The binder covers a largely helical surface of a DUF2203 domain-containing protein from Chloroflexota, where leucine, isoleucine and methionine side chains lie among several arginines. The binder is a nanobody, numbered sequentially along its chain and not by an antibody scheme. Every structure here is a model, so read each effect on binding as a prediction, not a measurement.

Target sequence: MTRFYGIDEANEALPDVERILLDLRDQRAELIRLRDAVLAASRGSGSNGSAEQDAPPGDPDAEAPTTGDPDARNPEAAAARRLMRLRMQGLIDQMQAGVTRLVERDVTLREIEAGLIDFPALASGRQIWLCWRLGESDIEWWHELDEGFAGRRRLTDLT

Starting nanobody: QVQLVESGGGLVQAGGSLRLSCAASGRIDSSSSMGWFRQAPGKEREFVAVVFIRIGITDYAHSVKGRFTISRDNAKNTVYLQMNSLKPEDTAVYYCAVDDYGERGGDYEYWGQGTQVTVSS

The starting design meets the target mainly through its CDR2 and CDR3 loops and a few framework residues. Each variant is built on and compared with the baseline, the best design so far.

What happens with I55R, which replaces a CDR2 isoleucine resting against target I92, M95 and Q96? The substitution is predicted to impair binding severely, and the baseline stays. The variant cannot be placed confidently on the target, probably because a long, charged side chain suits this mostly nonpolar spot poorly.

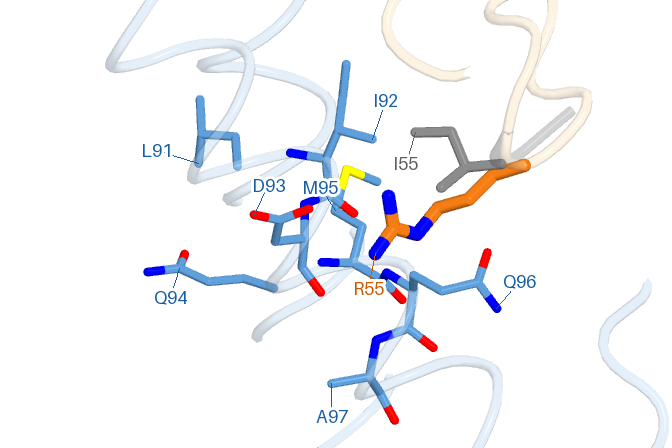
I55R laid onto the earlier pose near target I92, M95 and Q96, with the old side chain gray, the new one orange and target residues blue. The close-ups each come from a single predicted structure, whose polar contacts are dashed; the description keeps to bonds found in a majority of the models.

How does S31D/F52L/G105L fare? In CDR2, F52 lies against target L31, I32 and M88, while S31 in CDR1 grazes target Q89 and I92 and G105 in CDR3 grazes target R82. The variant underperforms badly in silico, with no reliable pose. Losing the ring at 52 is a plausible cause, but its effect cannot be separated from those of the other substitutions.

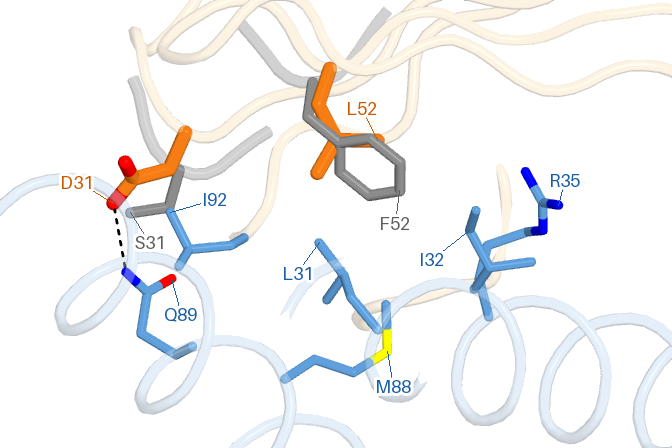
F52L and S31D with target L31, I32, M88, Q89 and I92.

What about G102S/D107Q/Y108L, all in CDR3? Of the old residues, only D107 has a steady partner, forming a salt bridge with target R85. Predicted binding is about the same, so the baseline stands. The pose shifts: Q107 has no lasting contact, S102 and L108 merely brush target Q89 and R85, and binder Y101 and E109 let go of target I92 and S42, respectively. The bridge from 107 seems dispensable, perhaps because binder D99 and E109 also pair with target R85.

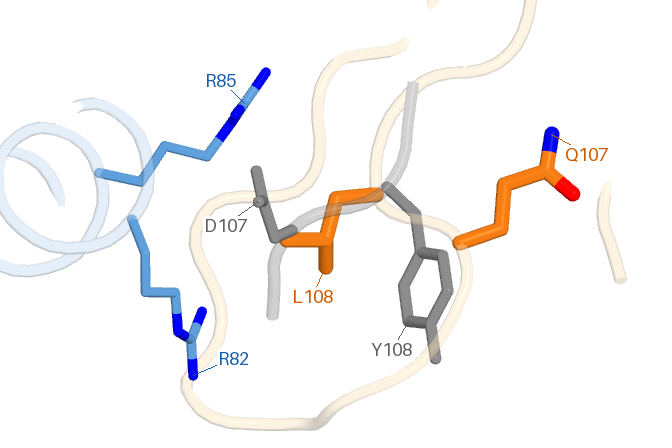
D107Q and Y108L near target R82 and R85, with the old binder laid onto the new pose.

Where does F52Y/D107F/Y108F lead? It adds a hydroxyl to the ring on target L31, I32 and M88, replaces an acid paired with target R85, and trims the unengaged Y108. The result is computed to be roughly neutral and is not kept. In a shifted pose, Y52 retains only target L31, while F107 spreads over target R35, V38, L39 and M88. Binder R54 and G106 gain contacts as I55 and Y101 lose some, so gains and losses may cancel.

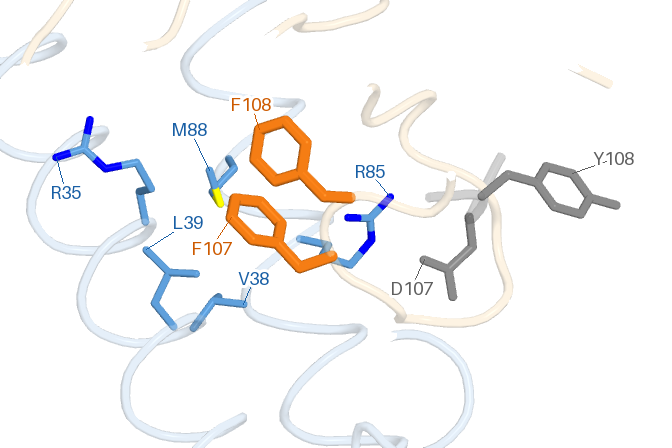
D107F and Y108F near target R35, V38, L39, R85 and M88, with the old binder laid onto the new pose.

What if F52E alone puts an acid where the ring meets target L31, I32 and M88? This is expected to hurt binding. E52 touches target I92 instead, and the nanobody shifts, gaining contacts through V50 and Y108 but losing others, including framework F37 on target L39 and the salt bridge from binder K65 to target E113. A carboxylate is probably a poor substitute for a broad ring on these nonpolar side chains.

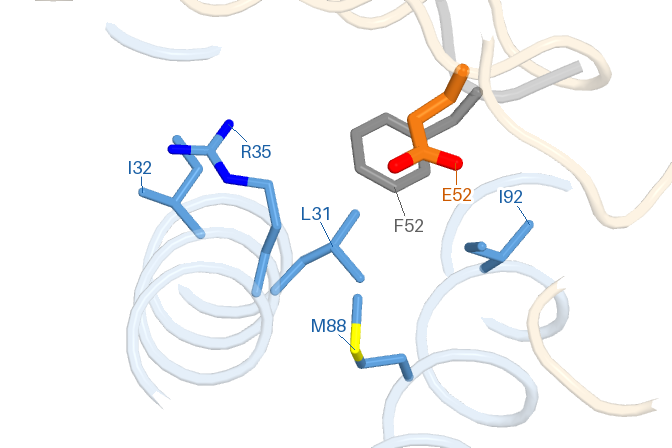
F52E with target L31, I32, R35, M88 and I92.

How does the interface respond to D59E/D99N/G106N? D59 in CDR2 bridges target R28 and R35 and touches I32; in CDR3, D99 bridges target R85 and G106 has no steady contact. The combination is computed to be strongly unfavorable, and no convincing complex emerges. Lengthening one acid and neutralizing another could disturb both arginine sites, though neither change is tested alone.

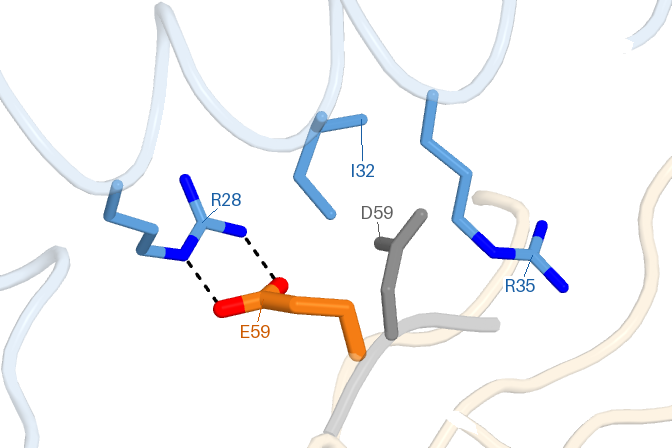
D59E with target R28, I32 and R35.

What follows from R54Y/Y101R/G106K? R54 in CDR2 touches target I92 and pairs with D93, Y101 in CDR3 rests on target R85, M88 and I92, and G106 is free. This set is expected to hurt binding greatly, and it leaves the pose uncertain. It removes a salt bridge and brings two positive charges into a loop near target R85, either of which might be responsible.

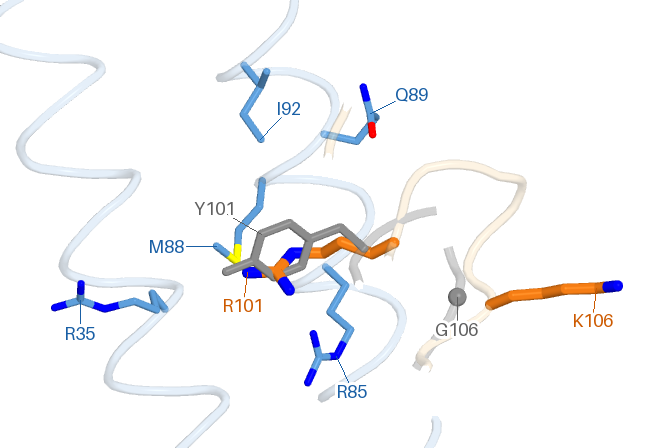
Y101R and G106K with target R35, R85, M88, Q89 and I92.

What does a neutral amide do in place of the ring on target L31, I32 and M88, as in F52N? It is predicted to impair binding sharply, with no dependable placement. Since this substitution stands alone, it suggests that a small polar residue cannot replace the aromatic surface.

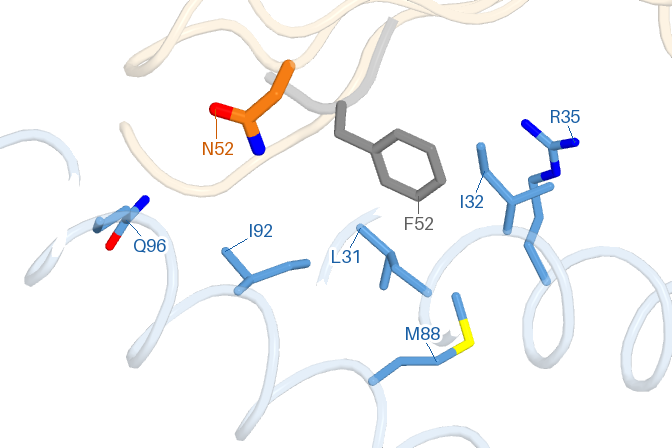
F52N with target L31, I32, R35, M88 and I92.

And D107E, which adds one methylene to a CDR3 acid paired with target R85? This variant outperforms the baseline in silico and takes its place. E107 forms a salt bridge with target R81, hydrogen-bonds to S42 and rests against V38. Binder Y108 gains target L39, although Y101 loses target I92 and E109 loses its bonds to target S42 and R85. The extra reach probably lets the acid use an arginine of its own instead of sharing one.

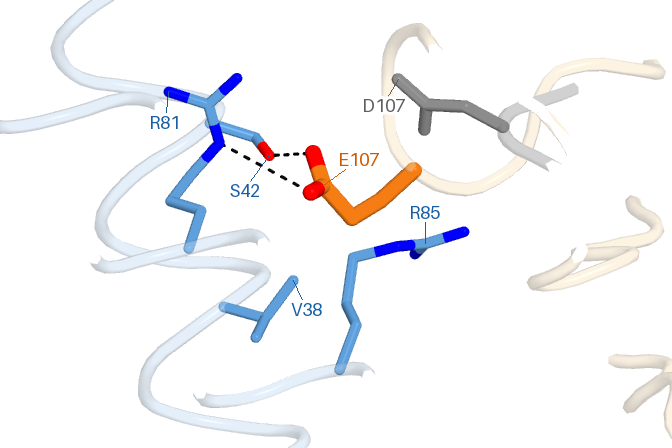
D107E near target V38, S42, R81 and R85, with the old binder laid onto the new pose.

With E107 in place, what does F52Y do by itself to a ring that now touches target L31, I32, R35 and M88? Predicted binding is essentially unchanged, and phenylalanine stays. Y52 holds only target L31, so the contacts do not explain the tolerance, but keeping an aromatic ring may be enough.

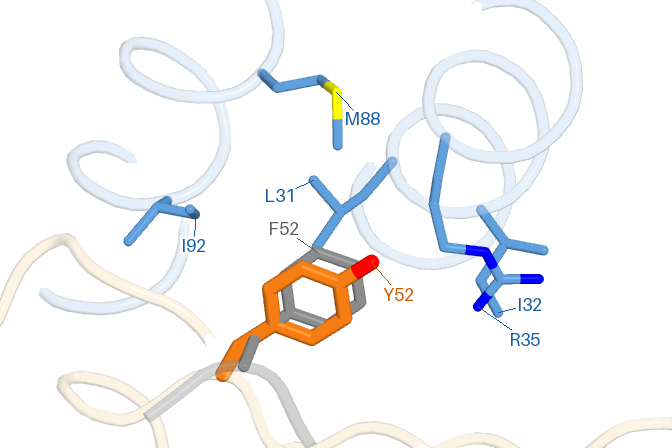
F52Y with target L31, I32, R35, M88 and I92.

How about F52S, which offers those same four target residues a short hydroxyl side chain? It is computed to be highly unfavorable and yields no trustworthy pose. Serine probably lacks the ring's bulk and nonpolar surface, as asparagine does. Why glutamate cost less than either is unclear.

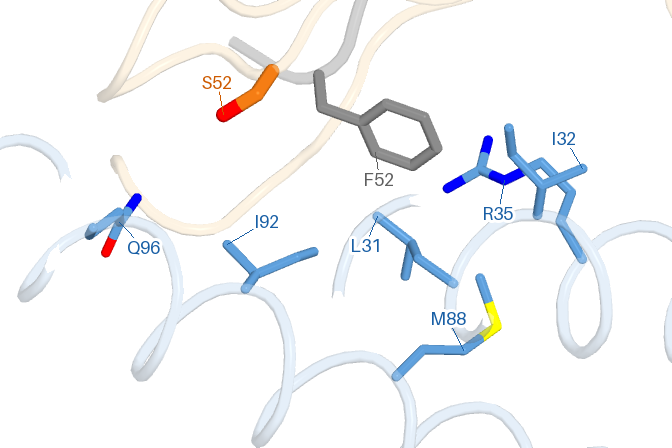
F52S with target L31, I32, R35, M88 and I92.

What comes of turning three charges into amides with R54N/D59N/E107Q? Binder R54 pairs with target D93, D59 with target R28 and R35, and E107 with target R81. The variant underperforms by a wide margin in silico and finds no clear placement. Amides can hydrogen-bond but cannot form salt bridges, so lost charge pairing is a likely cause, with each position's share unknown.

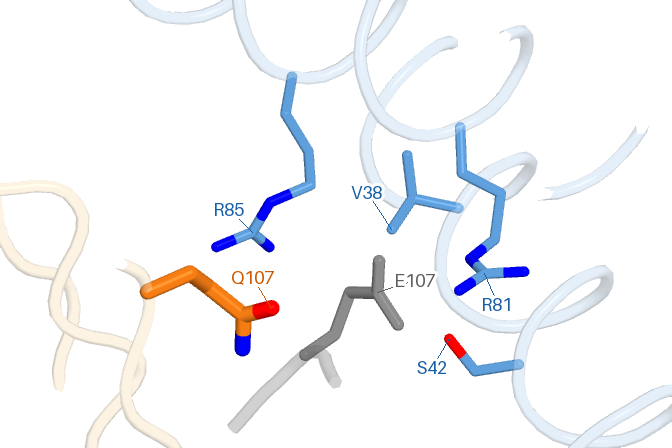
E107Q laid onto the earlier pose near target V38, S42, R81 and R85.

What is the effect of G56N/I57L/G106L? In CDR2, G56 has no steady contact and I57 lies against target R28, M95 and I112; in CDR3, G106 now skims target R85. The set is predicted to improve binding and becomes the baseline. N56 remains unengaged, L57 keeps target R28 and M95 but not I112, and the backbone of L106 hydrogen-bonds to target R85. That bond may contribute, and replacing two glycines may stiffen the loops, but no single substitution can be credited.

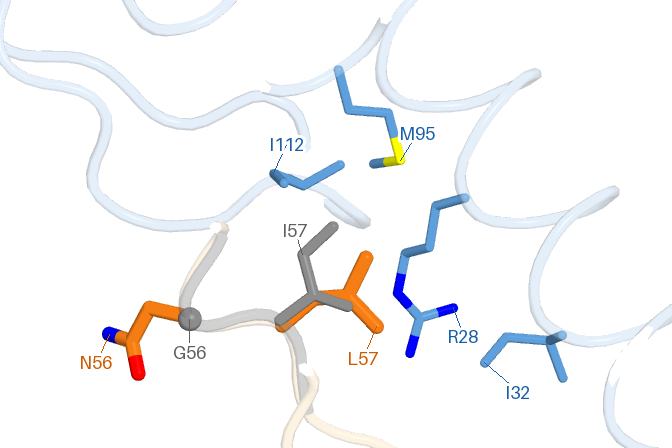
I57L and G56N with target R28, I32, M95 and I112.

How does this baseline take D59Y/Y101H/Y108F? Binder D59 still bridges target R28 and R35, Y101 now sits on target M88 and Q89, and Y108 on target L39. The substitutions are expected to hurt binding severely, and the modelled complex is unreliable. Every variant altering D59 has fared very poorly, which hints that its paired salt bridges matter, although each carried other substitutions too.

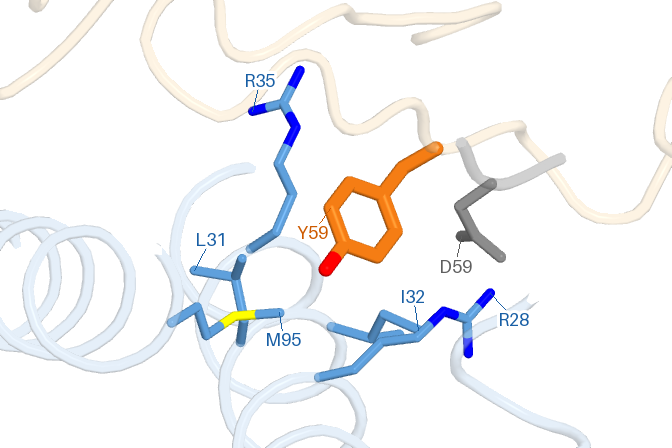
D59Y with target R28, L31, I32, R35 and M95.

What of F52L/D99E/Y108M, which preserves every charge? Here F52 contacts target L31, M88 and I92, D99 pairs with target R85, and Y108 meets target L39. This variant is computed to be very unfavorable, without a credible pose. Both variants containing F52L fall far behind, consistent with a need for a ring beyond simple hydrophobicity, but the longer acid or the methionine could also be at fault.

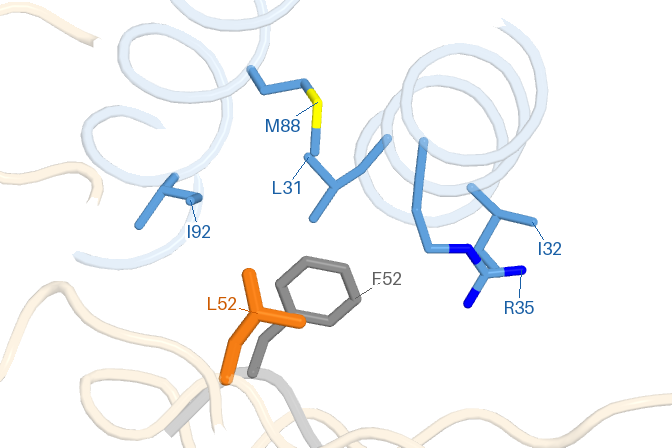
F52L with target L31, I32, R35, M88 and I92.

What happens with D29S/S32N/G105L? Binder D29 and S32 in CDR1 have no steady contacts, and G105 only brushes target R85. The variant underperforms in silico and is set aside. In a shifted pose, L105 lies on target M88 and I92 and makes a backbone hydrogen bond to R85, while binder R54 and L106 also gain contacts. However, binder F37, D99 and Y101 lose target L39, R85 and M88, respectively. The new contacts apparently do not repay those displaced.

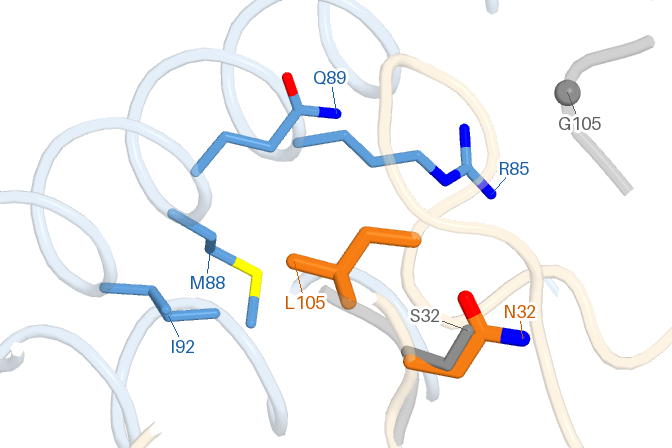
G105L and S32N near target R85, M88, Q89 and I92, with the old binder laid onto the new pose.

The best design overall carries G56N/I57L/G106L/D107E. It far outperforms the starting nanobody in silico, and its interface is modelled with confidence.

Final nanobody: QVQLVESGGGLVQAGGSLRLSCAASGRIDSSSSMGWFRQAPGKEREFVAVVFIRINLTDYAHSVKGRFTISRDNAKNTVYLQMNSLKPEDTAVYYCAVDDYGERGLEYEYWGQGTQVTVSS

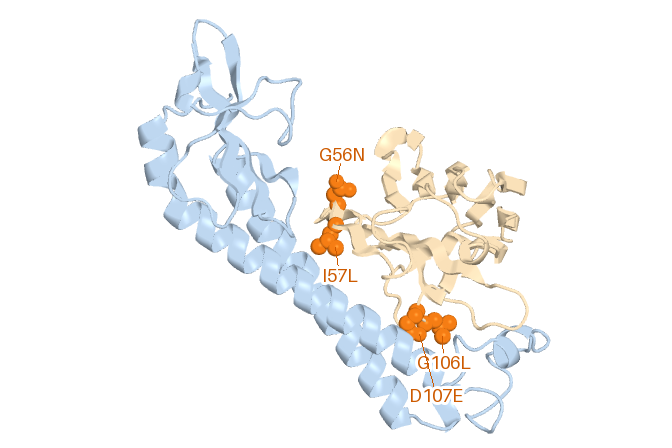
The whole final complex, with the target pale blue, the binder pale orange and the side chains of G56N/I57L/G106L/D107E as orange spheres.

Against this target, the predictions favor a binder that covers the nonpolar patch and offers acids to the surrounding arginines. The clearest preferences are an aromatic ring at binder position 52, facing target L31, M88 and I92, and isoleucine over arginine at 55. Binder L57 and Y101 extend that cover, while F37, F47 and Y108 gather around target L39.

Among the charges, glutamate is favored over aspartate at binder position 107, where it reaches target R81 and S42. Combined substitutions give less direct support for keeping binder D59 against target R28 and R35, D99 against target R85 and R54 against target D93, and for adopting N56, L57 and L106 as a group. The predictions argue against small or charged side chains at 52, against stripping several salt bridges at once, and against adding contacts on the assumption that more is better, since a shifted pose can give up as much as it gains, or more.